Mutating an antibody Fv against UPF0434 protein G3I18_36475

The target is UPF0434 protein G3I18_36475. Its site spans loops, a short stretch of strand and helical segments, mixing leucines with charged and polar side chains.

Target sequence: MKPDDPLLRILACPLDKGPLRLLAADDGEGEALYNPRLRRRYPVVDGIPQLLPSSGEQVPEEEHERLLARAAEAPGTAP

Starting Fv: VH: QVQLVQSGAEVKKPGASVKVSCKASGYTFTNFEIHWVRQAPGQGLEWMGYIDPNRGTINYNEKFKGKATMTSDTSASTAYMELSSLRSDDTAVYYCARYDKKISGLTYWGQGTTVTVSS VL: DIVMTQSPSTLSASVGDRVTITCKASQSVNLMLAWYQQKPGKAPKLLISDAIILKSGVPSRFSGSGSGTEFTLTISSLQPDDFATYFCQQDFRTPYTFGQGTKLEIK

Predicted starting complex, target first:
Amino acid sequence: MKPDDPLLRILACPLDKGPLRLLAADDGEGEALYNPRLRRRYPVVDGIPQLLPSSGEQVPEEEHERLLARAAEAPGTAP
Amino acid sequence: QVQLVQSGAEVKKPGASVKVSCKASGYTFTNFEIHWVRQAPGQGLEWMGYIDPNRGTINYNEKFKGKATMTSDTSASTAYMELSSLRSDDTAVYYCARYDKKISGLTYWGQGTTVTVSS
Amino acid sequence: DIVMTQSPSTLSASVGDRVTITCKASQSVNLMLAWYQQKPGKAPKLLISDAIILKSGVPSRFSGSGSGTEFTLTISSLQPDDFATYFCQQDFRTPYTFGQGTKLEIK
């Protein structure tokens, strides 16, 4: 999924309908969309977001800060 | 099929220790956290903490730090919880449960281990 | 610690009744709340996660609602198998505290 993909503006978390942050693929971790409010991540497979409620995974508290920092580095979060 | 089988009931004197085991089967043990929950007689549920066998991380409820020690043996697909310096108010049923991060909940539970502390 | 307070503590009802159990958090837990059912001598059973998501195999008469600090579990038409104790649990912030429980008894 490209960092400037227009879908990033309209994609919403299936649970709370709020915005998602792009996580680029990095060191054994696949591309994903992250909900920092619910600590829930959704995989992006071959550029296609997997946004069914059952596709997401809960992220433990100790991983949240690491993912949040990684998401803050994504091009889609800065103009 | 997923199953968690706990060790049998224990009767202990104050000051002793007990180690409760939780043997997992039917899934890849390292893919899921194991949480521990206690229930004193006639009381509600109390979350004690979890161990992540893959990452080796442990998160204790602060109330039980120093009382409980959580470990795992990945080669045996078994989680353990040891309670030290037992007191009568440690009398409870102790459950292990598997956390399912896709569901966001404790989806499979052991049968519980009754620990009775009496003089 | 986030305190989870359930009401009522005990509820008497008849088969066929609609029942509602409330769980209140001392601070917001967003949607990160689960409901469990426990029968005497048995381990708890997960019914609902993320406030509203019914676990596979749980009867559709169970539903959850709420967000933030107030949550409800509803049983639309009470069945004999539903007489049990119900617990909410937040997994927003450690320790992942349970409510004190609601015992649902046959009237």

All structures here are computer models, and the binding outcomes are predicted from them rather than measured. Binder residues are marked VH or VL and numbered sequentially along each chain. Each round mutates the best design so far, called the template, and is judged against it.

1. Problem: The mutation is M to L at position 32 of VL, in CDR-L1, where methionine rests against target L38. Should it go into affinity maturation? Solution: Optional; predicted binding seems unaffected. Leucine also rests against target L38, suggesting that either hydrophobic side chain serves. The template keeps methionine.

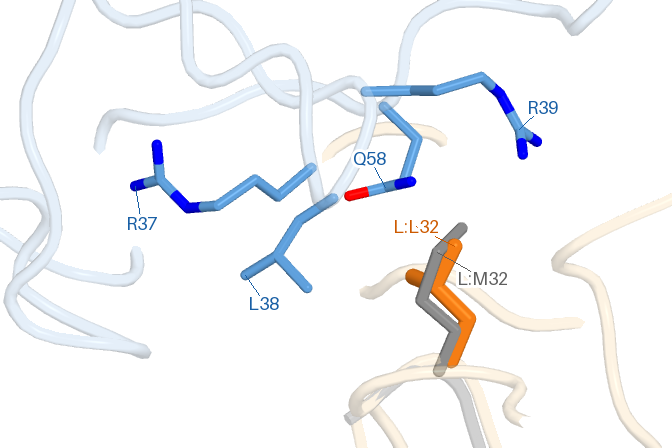
VL M to L at position 32, with the old side chain gray, the new one orange, and target R37, L38, R39 and Q58 blue. These views use one predicted model apiece and draw its polar contacts as dashes; some don't hold up in repeat predictions, and the text doesn't count them.

2. Problem: In CDR-L3, VL F92 has a backbone hydrogen bond to target R39. Is F to S at position 92 expected to increase affinity? Solution: Yes, an increase is expected. The backbone bond persists, so the contacts do not explain the gain. A small polar residue may sit more comfortably here than a bulky ring. This variant becomes the template.

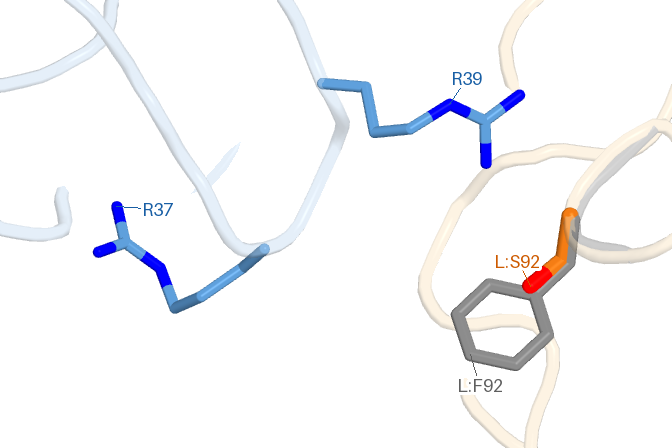
VL F to S at position 92, beside target R37 and R39.

3. Problem: VH Y99, in CDR-H3, packs against target Q58. Does Y to T at position 99 enhance binding? Solution: No, it greatly reduces predicted binding. The variant cannot be placed reliably on the target. Threonine is probably too short to replace the broad face that the ring offers the glutamine.

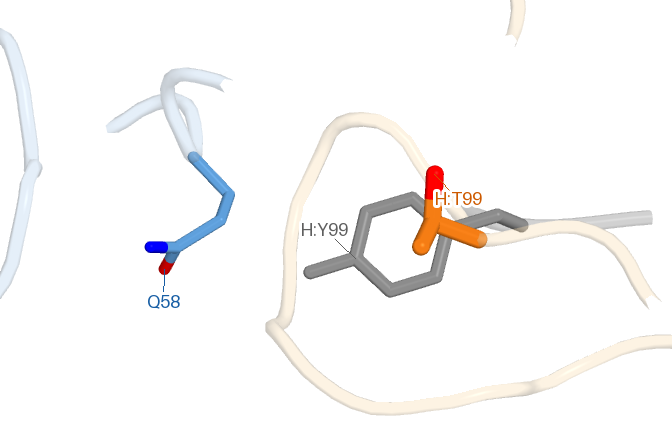
VH Y to T at position 99, with target Q58.

4. Problem: VL R93, in CDR-L3, only grazes target E61. Should R to Y at position 93 be carried forward? Solution: No; it seems to undermine predicted binding severely. No dependable binding geometry emerges. So slight a contact hardly explains the loss, although arginine's positive charge may complement this acidic stretch of the target from a distance.

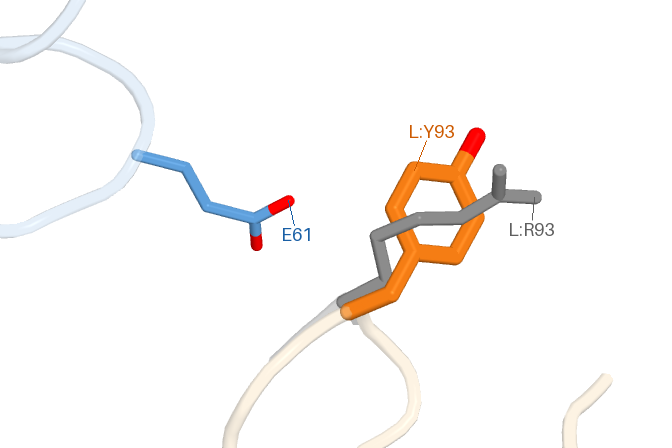
VL R to Y at position 93, near target E61.

5. Problem: VL S92 holds the backbone hydrogen bond to target R39. Is S to D at position 92 expected to increase affinity? Solution: No; a large decrease is expected. The modelled complex is too uncertain to read. An acid looks attractive near arginine, but a carboxylate may pay heavily for shedding water if it cannot reach a good salt-bridge geometry.

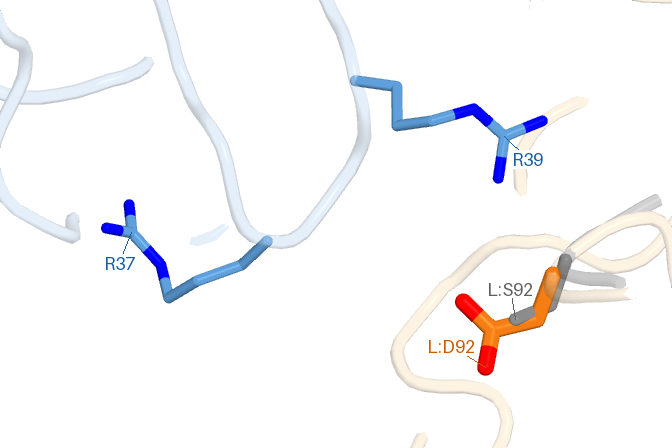
VL S to D at position 92, with target R37 and R39.

6. Problem: The mutation is R to G at position 93 of VL, removing the side chain that skims target E61. Does this variant enhance binding? Solution: No, it reduces predicted binding. Glycine stays in marginal contact with target E61, while VL T94 gains packing against that glutamate and VL Y96 loses its hydrogen bond to it. Lost charge or a looser CDR-L3 could be responsible.

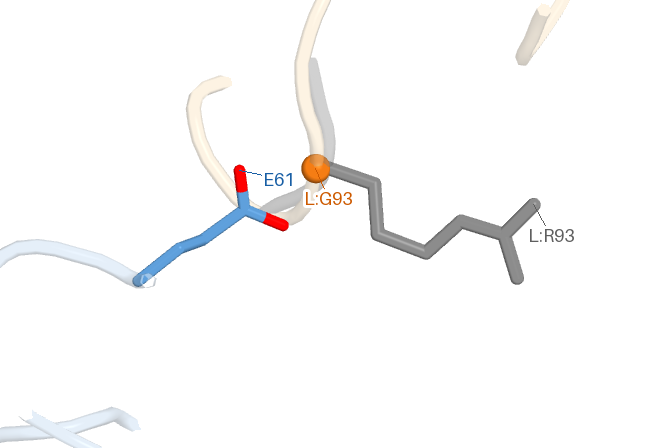
VL R to G at position 93, beside target E61.

7. Problem: VL L31, in CDR-L1, nestles against target L15, D16 and L38. Should L to I at position 31 go into affinity maturation? Solution: No; modelled binding seems to suffer badly. Isoleucine keeps both target leucines but loses D16. Also gone are the VH K102 salt bridge to target E57, the VL N30 hydrogen bond to the target R37 backbone, and VL I53 packing on target L15. VH R55 now lies near the like charge of target R66. Branching closer to the backbone may shift the whole fit.

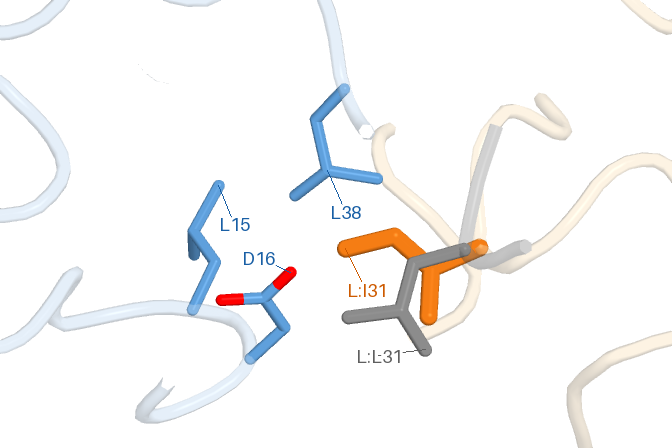
VL L to I at position 31, with target L15, D16 and L38.

8. Problem: VL M32 lies against target L38. Is M to E at position 32 expected to raise affinity? Solution: No; a steep drop is expected. The model finds no convincing way to seat the variant. Glutamate is about as long as methionine, but it probably puts a charge against a nonpolar surface that cannot compensate for it.

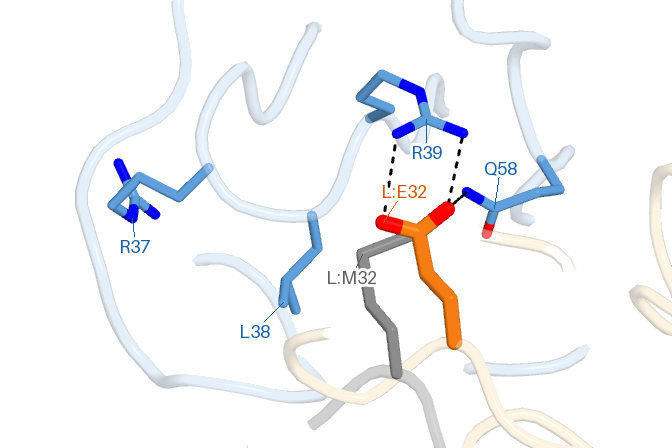
VL M to E at position 32, among target R37, L38, R39 and Q58.

9. Problem: The mutation is L to Y at position 31 of VL, replacing the leucine that touches target L15, D16 and L38. Does it enhance binding? Solution: No, predicted binding falls sharply. The new contacts cannot be assigned with confidence. Taken with the isoleucine result, this suggests a spot that fits leucine's shape closely and has little room for a ring.

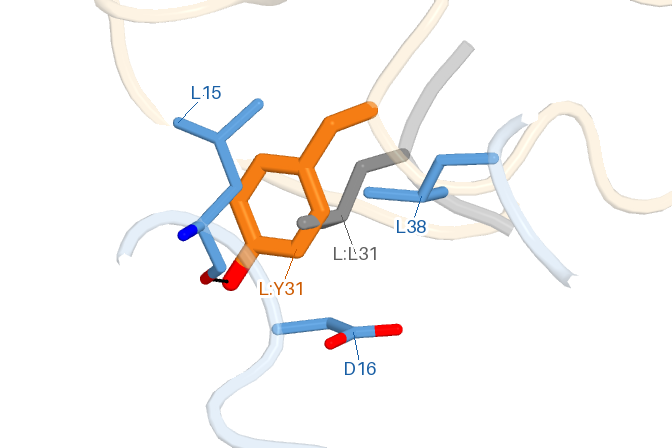
VL L to Y at position 31, beside target L15, D16 and L38.

10. Problem: Two VH mutations arrive together in CDR-H3: I to N at position 103 and S to L at position 104. The isoleucine has no lasting target contact, while the serine hydrogen-bonds to target R40 and Q58. Should the pair be adopted? Solution: No; it seems to undermine computed binding greatly. No trustworthy complex results. Leucine lacks serine's hydrogen-bonding hydroxyl, and asparagine might unsettle the loop, but neither mutation can be blamed alone.

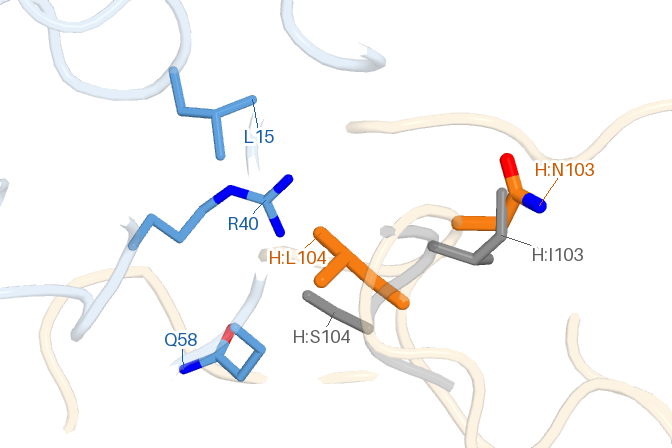
VH I to N at position 103 and S to L at position 104, with target L15, R40 and Q58.

11. Problem: The mutation is M to D at position 32 of VL, where methionine meets target L38. Is it expected to increase affinity? Solution: No; a large decrease is expected. The binder's placement is unresolved. With leucine tolerated and both acids disfavored, this position appears to need nonpolar packing, despite the target arginines nearby.

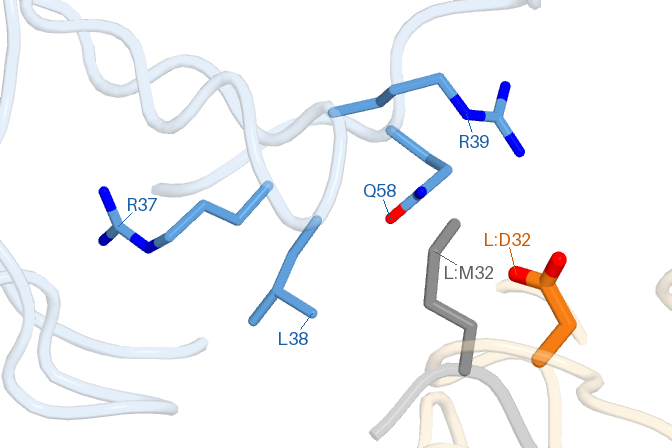
VL M to D at position 32, near target R37, L38, R39 and Q58.

12. Problem: This round pairs F to S at position 29 of VH, in CDR-H1, with S to L at position 92 of VL. VH F29 makes no consistent target contact, and VL S92 bonds through its backbone to target R39. Does the variant enhance binding? Solution: No, it strongly reduces predicted binding. VL L92 keeps the backbone bond and VH S29 stays out of steady contact. However, VH K101 loses its packing and salt bridge with target E57, and VL D50 loses its salt bridge with target R40. Added bulk in CDR-L3 or lost internal support for CDR-H1 could each contribute.

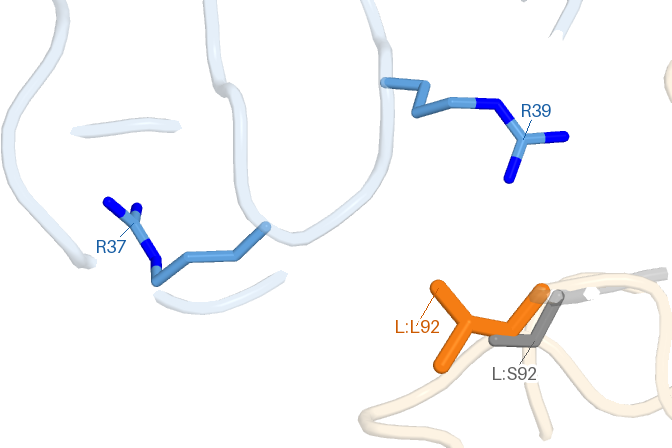
VL S to L at position 92, beside target R37 and R39.

13. Problem: The mutation is Y to R at position 99 of VH, where tyrosine leans on target Q58. Should it go into affinity maturation? Solution: No; predicted binding seems far weaker. The model settles on no reliable arrangement. Arginine has the reach that threonine lacks, so length alone seems insufficient, and an uncharged aromatic ring may be what matters.

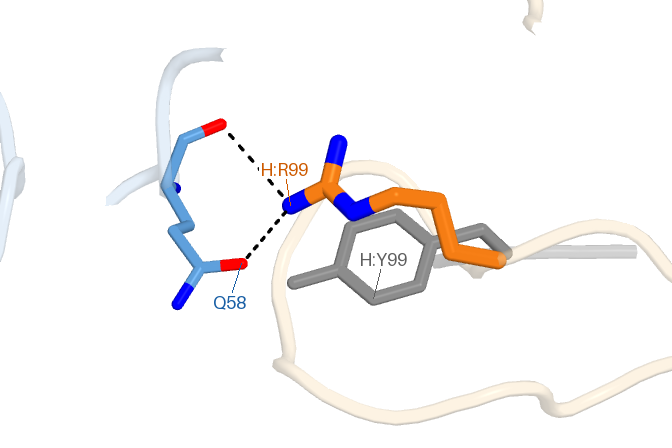
VH Y to R at position 99, near target Q58.

14. Problem: VH K101, in CDR-H3, packs against target E57 and Q58, with a salt bridge to the former and a backbone-to-backbone hydrogen bond to the latter. Is K to L at position 101 expected to increase affinity? Solution: No; a decrease is expected. Leucine keeps the packing and backbone bond and also reaches target P60, but the salt bridge disappears. Target Q58 gains hydrogen bonds with VH Y99 and VL D91 and packing from VL M32, while losing its bond with VH S104. The added contacts apparently do not repay the lost polar ones.

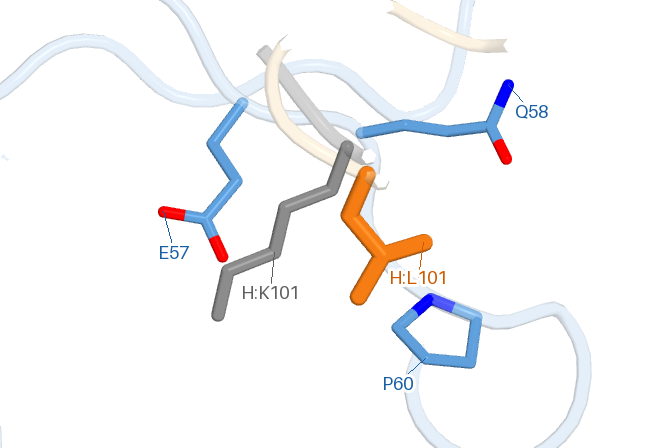
VH K to L at position 101, with target E57, Q58 and P60.

15. Problem: This round combines N to K at position 54 of VH, in CDR-H2, with T to S at position 94 of VL, in CDR-L3. The asparagine has no stable target contact, and the threonine has a backbone hydrogen bond to target E61. Does the variant enhance binding? Solution: Yes, it enhances predicted binding. Serine keeps that bond and lysine finds no steady partner, so the contacts leave the gain unexplained. Distant attraction to target acids or reduced crowding in CDR-L3 is possible, but the effects cannot be separated. Both mutations enter the template.

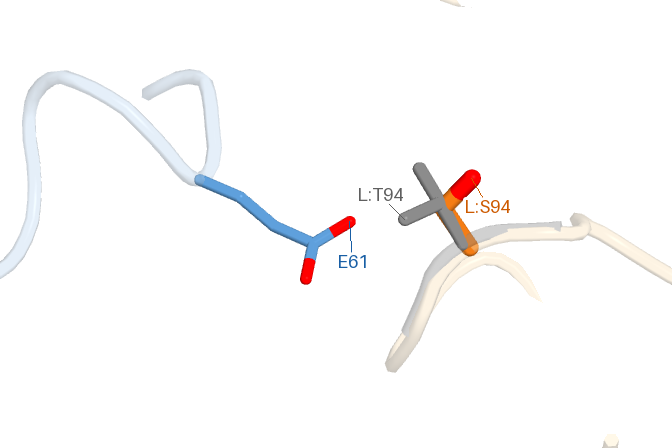
VL T to S at position 94, beside target E61.

16. Problem: VH K102, in CDR-H3, bonds through its backbone to target R40 and lies against target E57, forming a salt bridge with it. Should K to H at position 102 be carried forward? Solution: No; it seems to undermine modelled binding. Histidine retains the backbone bond and packing and adds a hydrogen bond to the target G56 backbone, but loses the salt bridge. Being shorter and mostly neutral, it is probably a poorer partner for glutamate.

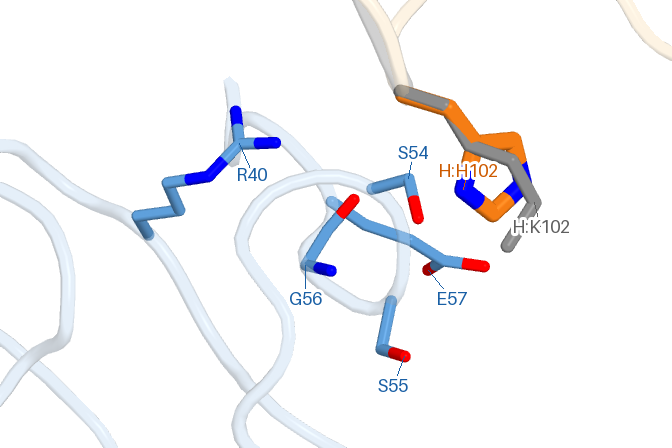
VH K to H at position 102, among target R40, S54, S55, G56 and E57.

17. Problem: The mutation is Y to F at position 99 of VH, where tyrosine contacts target Q58. Is it expected to increase affinity? Solution: Yes, an increase is expected. Phenylalanine still packs against target Q58, which gains packing from VL M32 and a hydrogen bond with VL D91. Keeping the ring while dropping the hydroxyl may let the glutamine settle better between VH and VL. This variant becomes the template.

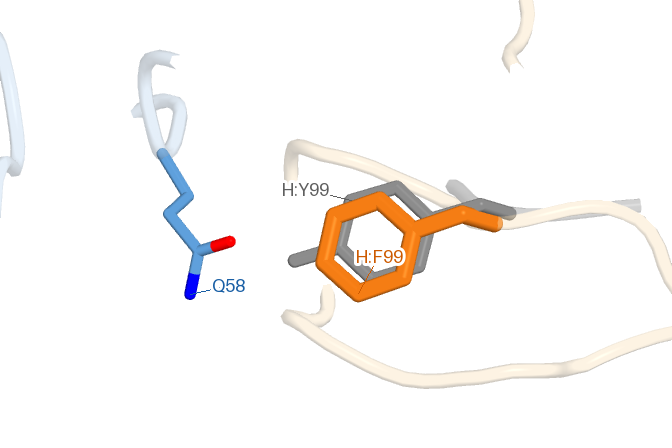
VH Y to F at position 99, with target Q58.

18. Problem: VH E33, in CDR-H1, just brushes target P60. Does E to Y at position 33 enhance binding? Solution: No, it greatly reduces predicted binding. The modelled placement is unreliable, and the faint original contact explains little. The ring may crowd the interface, or the glutamate may help organize neighboring binder loops.

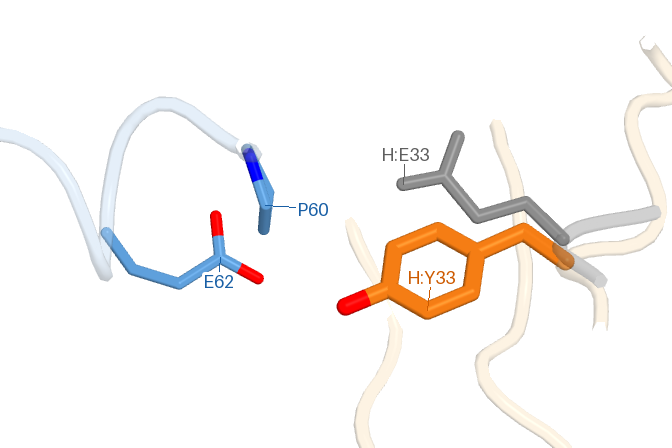
VH E to Y at position 33, overlaid on the template's pose, with target P60 and E62.

The best design overall is the template from round 17, whose predicted binding is far better than that of the starting Fv. In VH it carries N to K at position 54 and Y to F at position 99. In VL it carries F to S at position 92 and T to S at position 94.

Final Fv: VH: QVQLVQSGAEVKKPGASVKVSCKASGYTFTNFEIHWVRQAPGQGLEWMGYIDPKRGTINYNEKFKGKATMTSDTSASTAYMELSSLRSDDTAVYYCARFDKKISGLTYWGQGTTVTVSS VL: DIVMTQSPSTLSASVGDRVTITCKASQSVNLMLAWYQQKPGKAPKLLISDAIILKSGVPSRFSGSGSGTEFTLTISSLQPDDFATYFCQQDSRSPYTFGQGTKLEIK

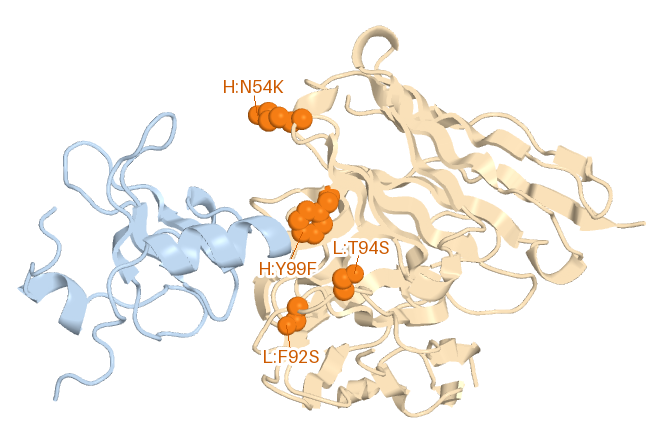
The whole final complex, with the target pale blue, the binder pale orange, and side chains that differ from the start as orange spheres.

For this target, the predictions favor nonpolar cover over its L15 and L38, supplied by VL L31, VL I53 and methionine or leucine at VL position 32. Against target Q58 they favor an aromatic ring at VH position 99, preferably phenylalanine. Beside target E57 they favor lysines at VH positions 101 and 102, whose backbones also bond to the target.

Polar contacts complete the modelled interface. Target R40 pairs with VL D50 and VH S104, and target R39 with the backbones of VL D91 and S92. The target's acidic helix engages VL S94 and Y96 through E61, VH Y50 through E62, and VH R55 through E63. Small, neutral serine fares best of the residues tried at VL position 92, while VH K54 and VL S94 are supported only as a pair.

The predictions argue against acids at VL positions 32 and 92, isoleucine or tyrosine at VL position 31, losing the ring at VH position 99, and trading the CDR-H3 lysines for extra neutral contacts. They also favor keeping VL R93 and VH E33, even though both make little direct contact with the target.